# Reshaping a nanobody against an MmcQ/YjbR family protein

An arginine, with its long arm and flat, positively charged tip, sits on a strand of our target, a predicted DNA-binding protein of the MmcQ/YjbR family from Actinomycetes. The surrounding strands and loops carry lysines, tryptophans and histidines.

Target sequence: MDAQKLQQIAGDCAADLPGTDLERRSAPDWDLYKVRGKVFLLMTDLPGHPVVILKADPDHAAALREQHSDITPGYHMNKTHWITVEGGGTVDEELVKELVVGSYRLVVDGLPRSLRPTGV

Starting nanobody: EVQLQASGGGLVQAGGSLRLSCAASRSISSFLMNGWYRQAPGKQRELVASIFGDGSTMYPDSVKGRFAISRDNAENTVYLQMNSLKPEDTAVYYCNTLNYDFEVFWGQGTQVTVSS

All structures and binding effects here are computed, and experiments would be needed to confirm them. Each mutant is built on the running best and compared with it. Numbering is sequential along each chain, with no antibody scheme, and residues belong to the nanobody unless marked as the target's. The starting design has no reliably modelled position on the target.

## F52P, D101E, F102T and V104L

What happens when CDR2 and CDR3 each lose a phenylalanine, alongside two conservative CDR3 changes?

Prediction: Computed binding goes down. Proline restricts the backbone and threonine offers little nonpolar surface, but without a dependable pose no contact can be blamed.

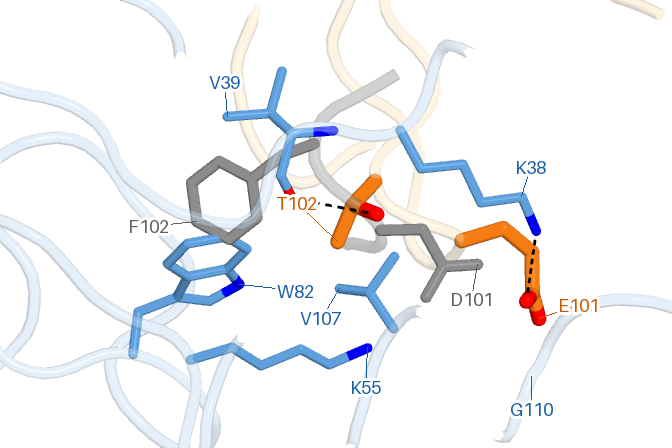
F102T and D101E near target K38, V39 and W82, with the old binder laid onto the new pose, old side chains gray, new ones orange and target residues blue. The close-ups each come from a single predicted structure, whose polar contacts are dashed; the text goes by what most predictions agree on, which may be fewer bonds.

## Y100G

Can CDR3 do without this tyrosine?

Prediction: The change is expected to hurt. Glycine removes the ring and frees the backbone, and the nanobody's placement remains uncertain.

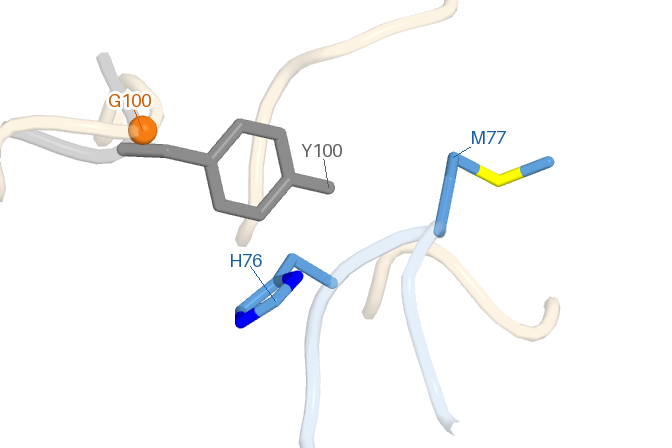
Y100G with target H76 and M77.

## L32V, G53N, D54N and M58E

How does a smaller CDR1 side chain fare with two asparagines and a glutamate in CDR2?

Prediction: Computed binding falls. The modelled complex is too uncertain to show why.

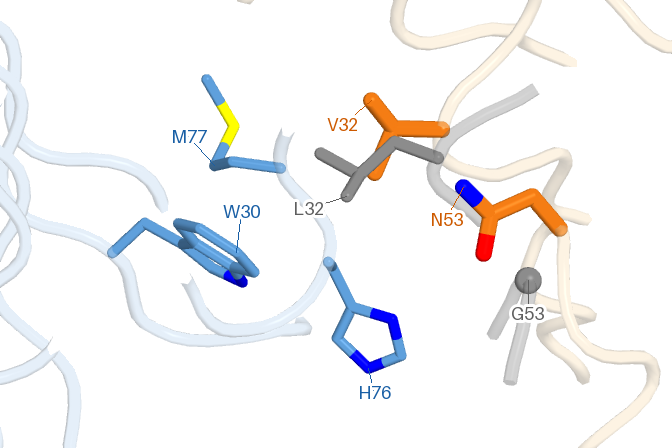
L32V and G53N with target W30, H76 and M77.

## D54H, M58F, Y100W and D101Y

What about more aromatic surface in CDR2 and CDR3?

Prediction: This set is expected to hurt. It adds rings and removes two negative charges without producing a clear pose.

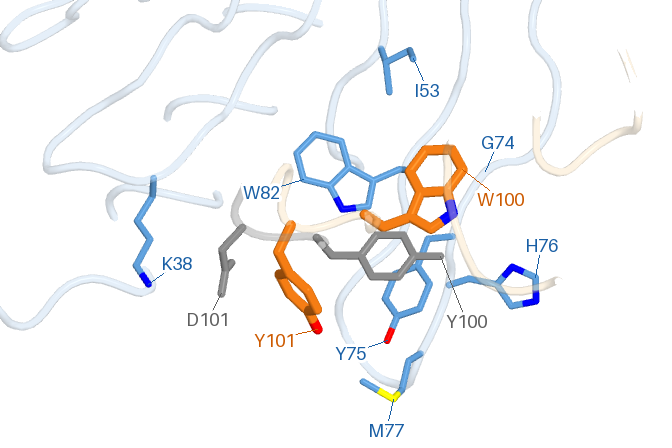
Y100W and D101Y with target K38, Y75, M77 and W82.

## F52L, D54P, Y100F and F102M

Suppose those loops trade two rings for flexible chains, take on a proline and shed a hydroxyl?

Prediction: Computed binding drops, and there are no trustworthy contacts to explain it.

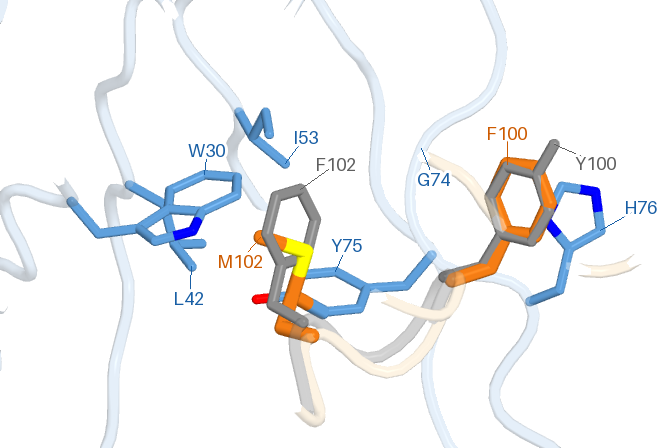
F102M and Y100F with target W30, L42 and Y75, the old binder laid onto the new pose.

## F52I, S56E and V104A

What do a branched side chain and an acid in CDR2 achieve beside a trimmed CDR3 valine?

Prediction: Together they are expected to hurt. The nanobody still has no settled position.

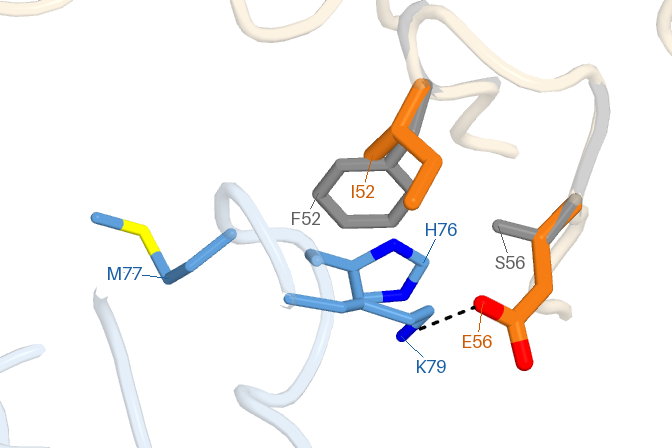
F52I and S56E with target H76, M77 and K79, the old binder laid onto the new pose.

## M58K, L98V, Y100G and E103D

How does a CDR2 lysine combine with three smaller CDR3 residues?

Prediction: Computed binding stays about level, and the changes are not kept. The others may offset the cost of Y100G, though the unresolved pose cannot show how.

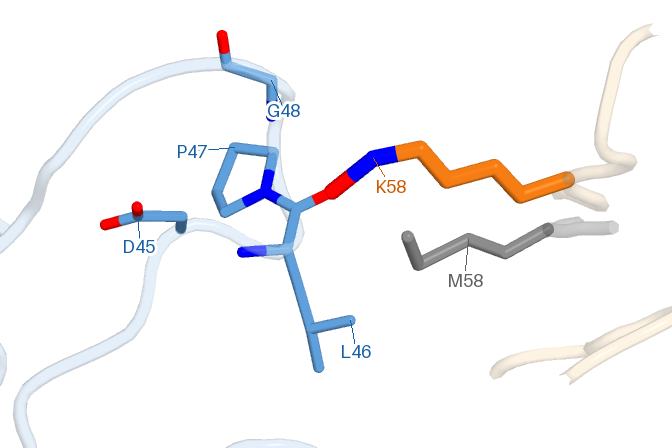
M58K with target D45, L46 and P47.

## L32I, F52L and L98D

What if two nonpolar swaps in CDR1 and CDR2 accompany an aspartate in CDR3?

Prediction: Computed binding goes down. Charging a nonpolar position can be costly, but with no firm pose that is only a guess.

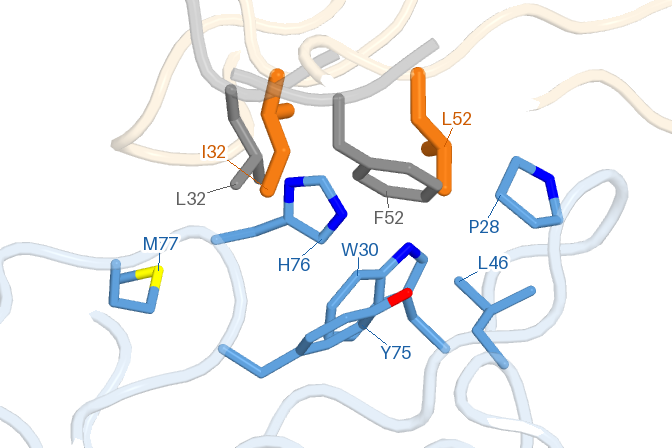
F52L and L32I with target P28, W30 and H76.

## L32A, S56Y, M58N and Y100G

Does it matter if CDR1 and CDR3 lose bulk while CDR2 gains a ring and an amide?

Prediction: The combination is expected to hurt. Its placement is too doubtful to suggest a cause.

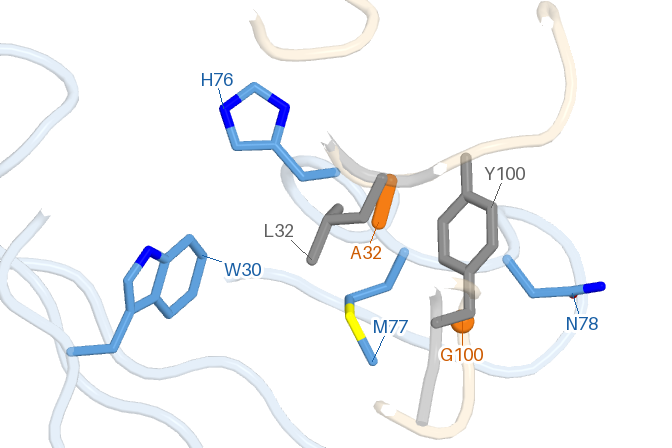
L32A and Y100G with target W30, H76 and M77.

## M58F

How does a rigid ring compare with CDR2's flexible methionine?

Prediction: Computed binding declines. Neither version docks convincingly, so the reason stays open.

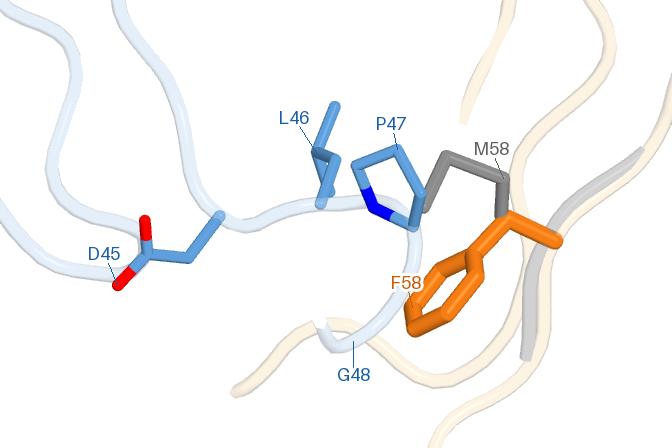
M58F with target D45, L46 and P47, the old binder laid onto the new pose.

## L32Y, Y100W and F102Y

What comes of larger, hydrogen-bonding aromatics in CDR1 and CDR3?

Prediction: They are expected to hurt. No reliable pose emerges, and the starting design remains the running best.

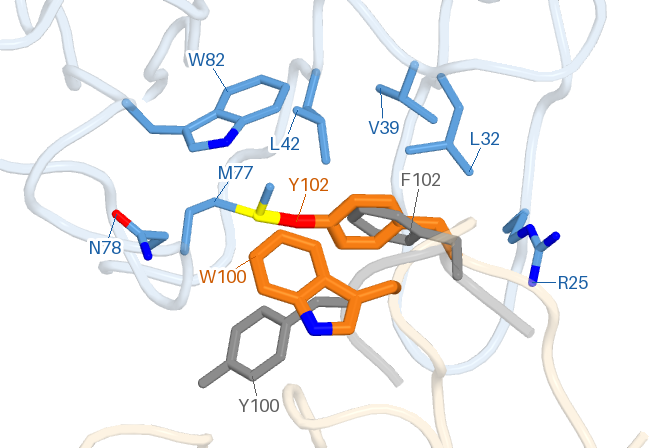
F102Y and Y100W with target R25, L42, M77 and W82.

## V104E

What happens when a valine late in CDR3 becomes glutamate?

Prediction: Computed binding goes up, and this mutant becomes the running best. Where V104 has no contacts that can be assigned, E104 forms a salt bridge with target R25, the arginine on the strand.

Since this is a single change, the gain belongs to it. A carboxylate complements arginine in both charge and hydrogen bonding, and that pairing plausibly anchors the nanobody in one orientation.

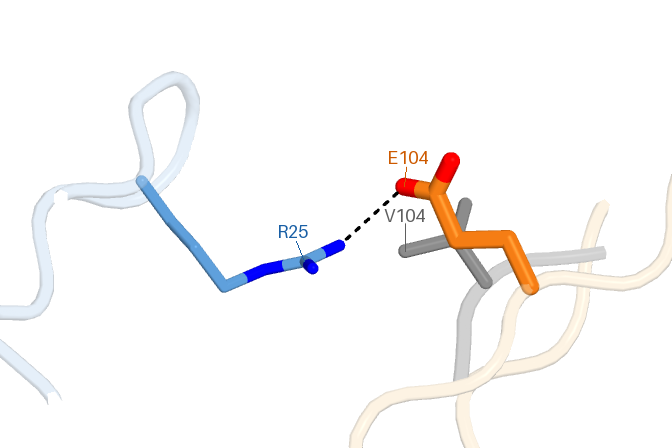
V104E with target R25.

## Y100G alongside E104

With E104 in place, how does glycine fare at CDR3 position 100?

Prediction: It is expected to hurt, so the tyrosine stays. Y100 rests against target M77 in the running best, while the mutant loses its well-defined pose. Aromatic rings pair well with methionine, and this design may depend on that support.

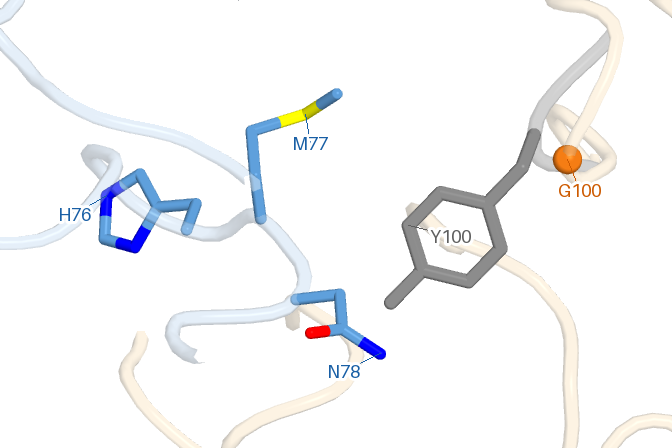
Y100G with target H76, M77 and N78.

## S30D, L32I, N96E and L98V

What if CDR1 and CDR3 each receive an acid and a swap of branched side chains?

Prediction: Computed binding rises, and all four changes carry forward. N96 has no lasting contact with the target, whereas E96 makes a second salt bridge to target R25. I32 lies against target H76 just as leucine does, V98 likewise only grazes target R25, and position 30 has no steady partner either way.

Elsewhere, framework Y37 gains a hydrogen bond to target R25, F52 meets target W30, and the D101 backbone bonds to target K34. D54 loses its hydrogen bond to target H76. The richer network around the arginine is a likely explanation, although this mutant does not isolate N96E.

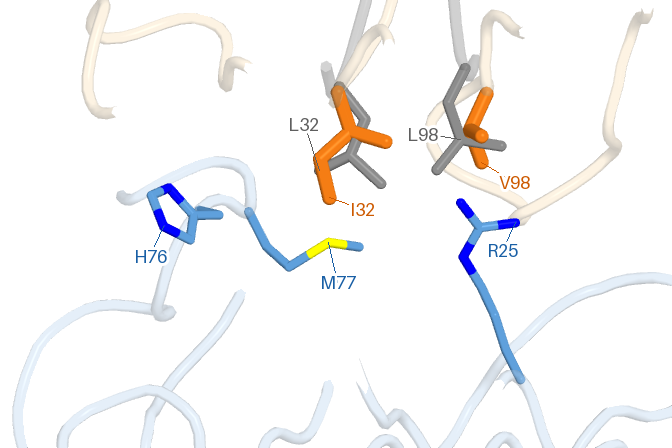
L32I and L98V with target R25, H76 and M77.

## M33Y, G53S, Y100G and E103D

How do a CDR1 tyrosine and a CDR2 serine work with a glycine and a shorter acid in CDR3?

Prediction: They are expected to help greatly, giving a new running best. The pose shifts. D103 forms a salt bridge with target K38, where the longer E103 has no steady contact. Y33 packs only against target P28, while M33 also touches target R25 and W30. S53 now brushes target H76 and M77, and position 100 trades packing on target M77 for light contact with target K79 and W82.

In the new arrangement, I32 covers target M77, V98 meets target W30 and D101 hydrogen-bonds to target W82. M58 leaves target L46, and D101 leaves target K34 and K38.

Y100G alone lowers computed binding in both earlier backgrounds. It may be tolerated here because I32 takes over the methionine contact, but the gain can only be credited to the four changes together.

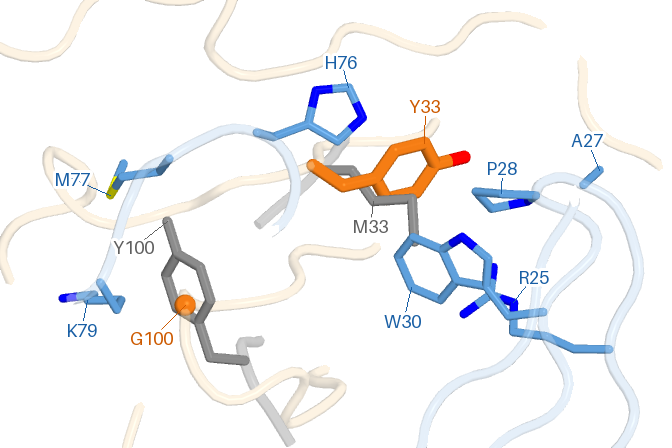
M33Y and Y100G with target P28, W30, M77 and K79.

## S56A, T57I and M58K

What follows from changing three consecutive CDR2 residues?

Prediction: Computed binding goes up, and the trio joins the running best. None of the old residues holds a steady target contact, and among the new ones only A56 skims target H76. Direct contacts do not explain the gain.

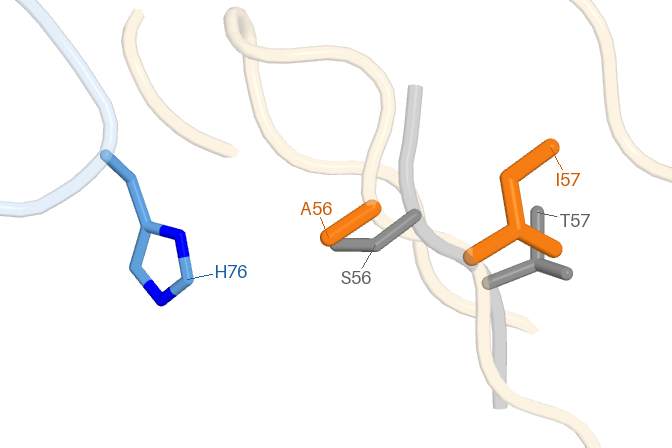
S56A and T57I with target H76.

## E96R

What does reversing the charge at this CDR3 position do?

Prediction: Computed binding falls sharply, and E96 is retained. Its salt bridge to target R25 disappears, along with any dependable pose. A bulky positive side chain would face another arginine, so repulsion and crowding probably add to the cost of the missing bridge.

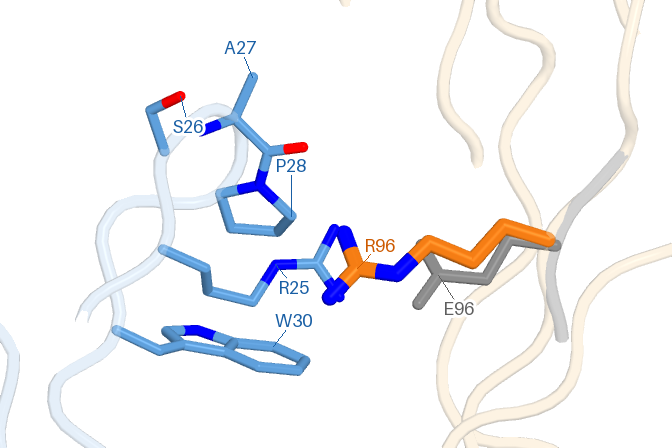
E96R with target R25, A27 and W30, the mutant laid onto the earlier design's pose.

## S53D, G100D, D103M and E104D

Can the acids in CDR2 and CDR3 be rearranged, with two added, one removed and one shortened?

Prediction: This is expected to hurt badly, and the running best stands. M103 gives up the salt bridge to target K38 and hardly reaches it. E104 bridges target R25 and K34, but D104, one carbon shorter, merely grazes the arginine.

The backbone hydrogen bond from G100 to target W82 gives way to faint contacts between D100 and target M77, N78 and W82. Position 53 hydrogen-bonds to target H76 in both versions. F102 moves from target I53 and Y75 toward target W30 and M77, I32 picks up target H76, and D101 loses its bond to target H81.

The mutant is more negative overall yet loses salt bridges. That suggests the placement and reach of an acid matter more than net charge, though the blame cannot be divided among the changes.

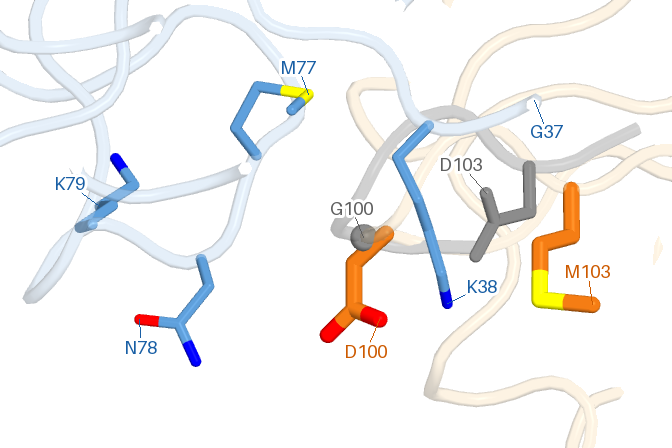
G100D and D103M with target K38, M77 and N78.

## Y33V

Can valine stand in for the CDR1 tyrosine?

Prediction: Computed binding drops steeply, so Y33 stays. Both side chains pack against target P28, and the differences appear elsewhere. Y37 loses its hydrogen bonds to target R25 and the backbone of target A27. D54 loses a bond to target H76 that is present again in the running best.

New contacts from I32 and S53 to target H76, and a backbone bond from G100 to target N78, do not compensate. The larger residue may hold the nanobody at an angle that lets Y37 reach its partners.

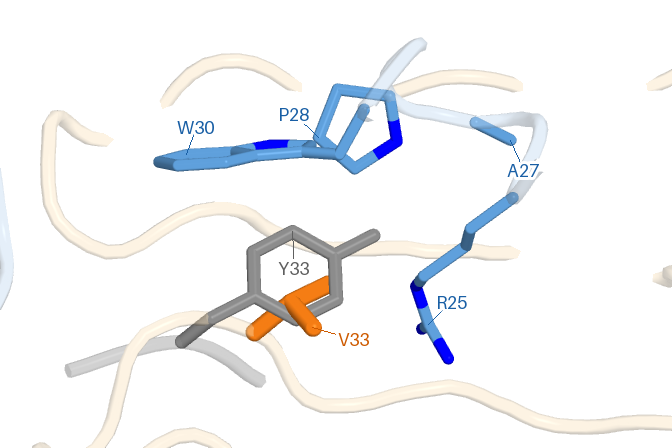
Y33V with target R25, A27, P28 and W30.

## The design that results

The overall best is the mutant that adds S56A, T57I and M58K. It inherits V104E, then S30D, L32I, N96E and L98V, then M33Y, G53S, Y100G and E103D. Its predicted binding is far better than the starting design's, and its interface is modelled with confidence.

Final sequence: EVQLQASGGGLVQAGGSLRLSCAASRSISDFIYNGWYRQAPGKQRELVASIFSDGAIKYPDSVKGRFAISRDNAENTVYLQMNSLKPEDTAVYYCETVNGDFDEFWGQGTQVTVSS

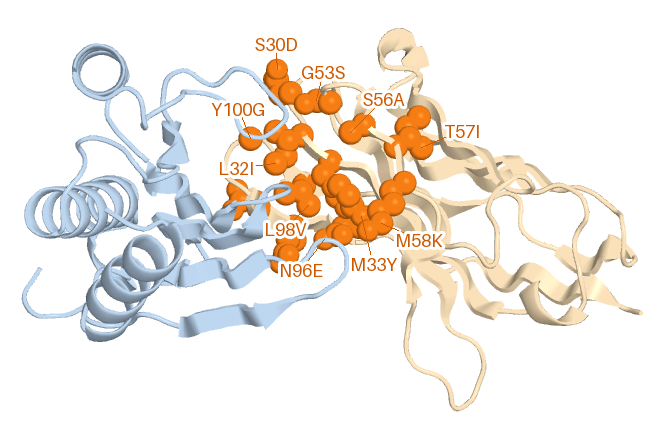
The whole final complex, with the target pale blue, the nanobody pale orange and side chains that differ from the start as orange spheres.

## What this target wants

Above all, the predictions favor well-placed CDR3 acids facing the target's basic residues. E96 and E104 share target R25, and single changes support both. E104 also reaches target K34, despite the like charge of nearby target E23. D103 pairs with target K38, and framework Y37 adds hydrogen bonds to target R25 and A27.

They also favor aromatic and branched side chains on the nonpolar patches. F102 nestles among target V39, L42, I53, Y75 and W82, while F52 spans target P28, W30 and H76. Y33 covers target P28, I32 meets target M77, V98 meets target W30, and framework L47 rests on target A27. Small or polar residues supply further hydrogen bonds: S53 and D54 to target H76, the G100 backbone to target W82, and D101 to target H81 and W82.

The predictions argue against arginine at 96, a small residue like valine at 33, and rearranging acids at the expense of the bridges from 103 and 104. Glycine at 100 is favored only in company with other changes, and simply adding aromatic bulk to the starting loops is not expected to help.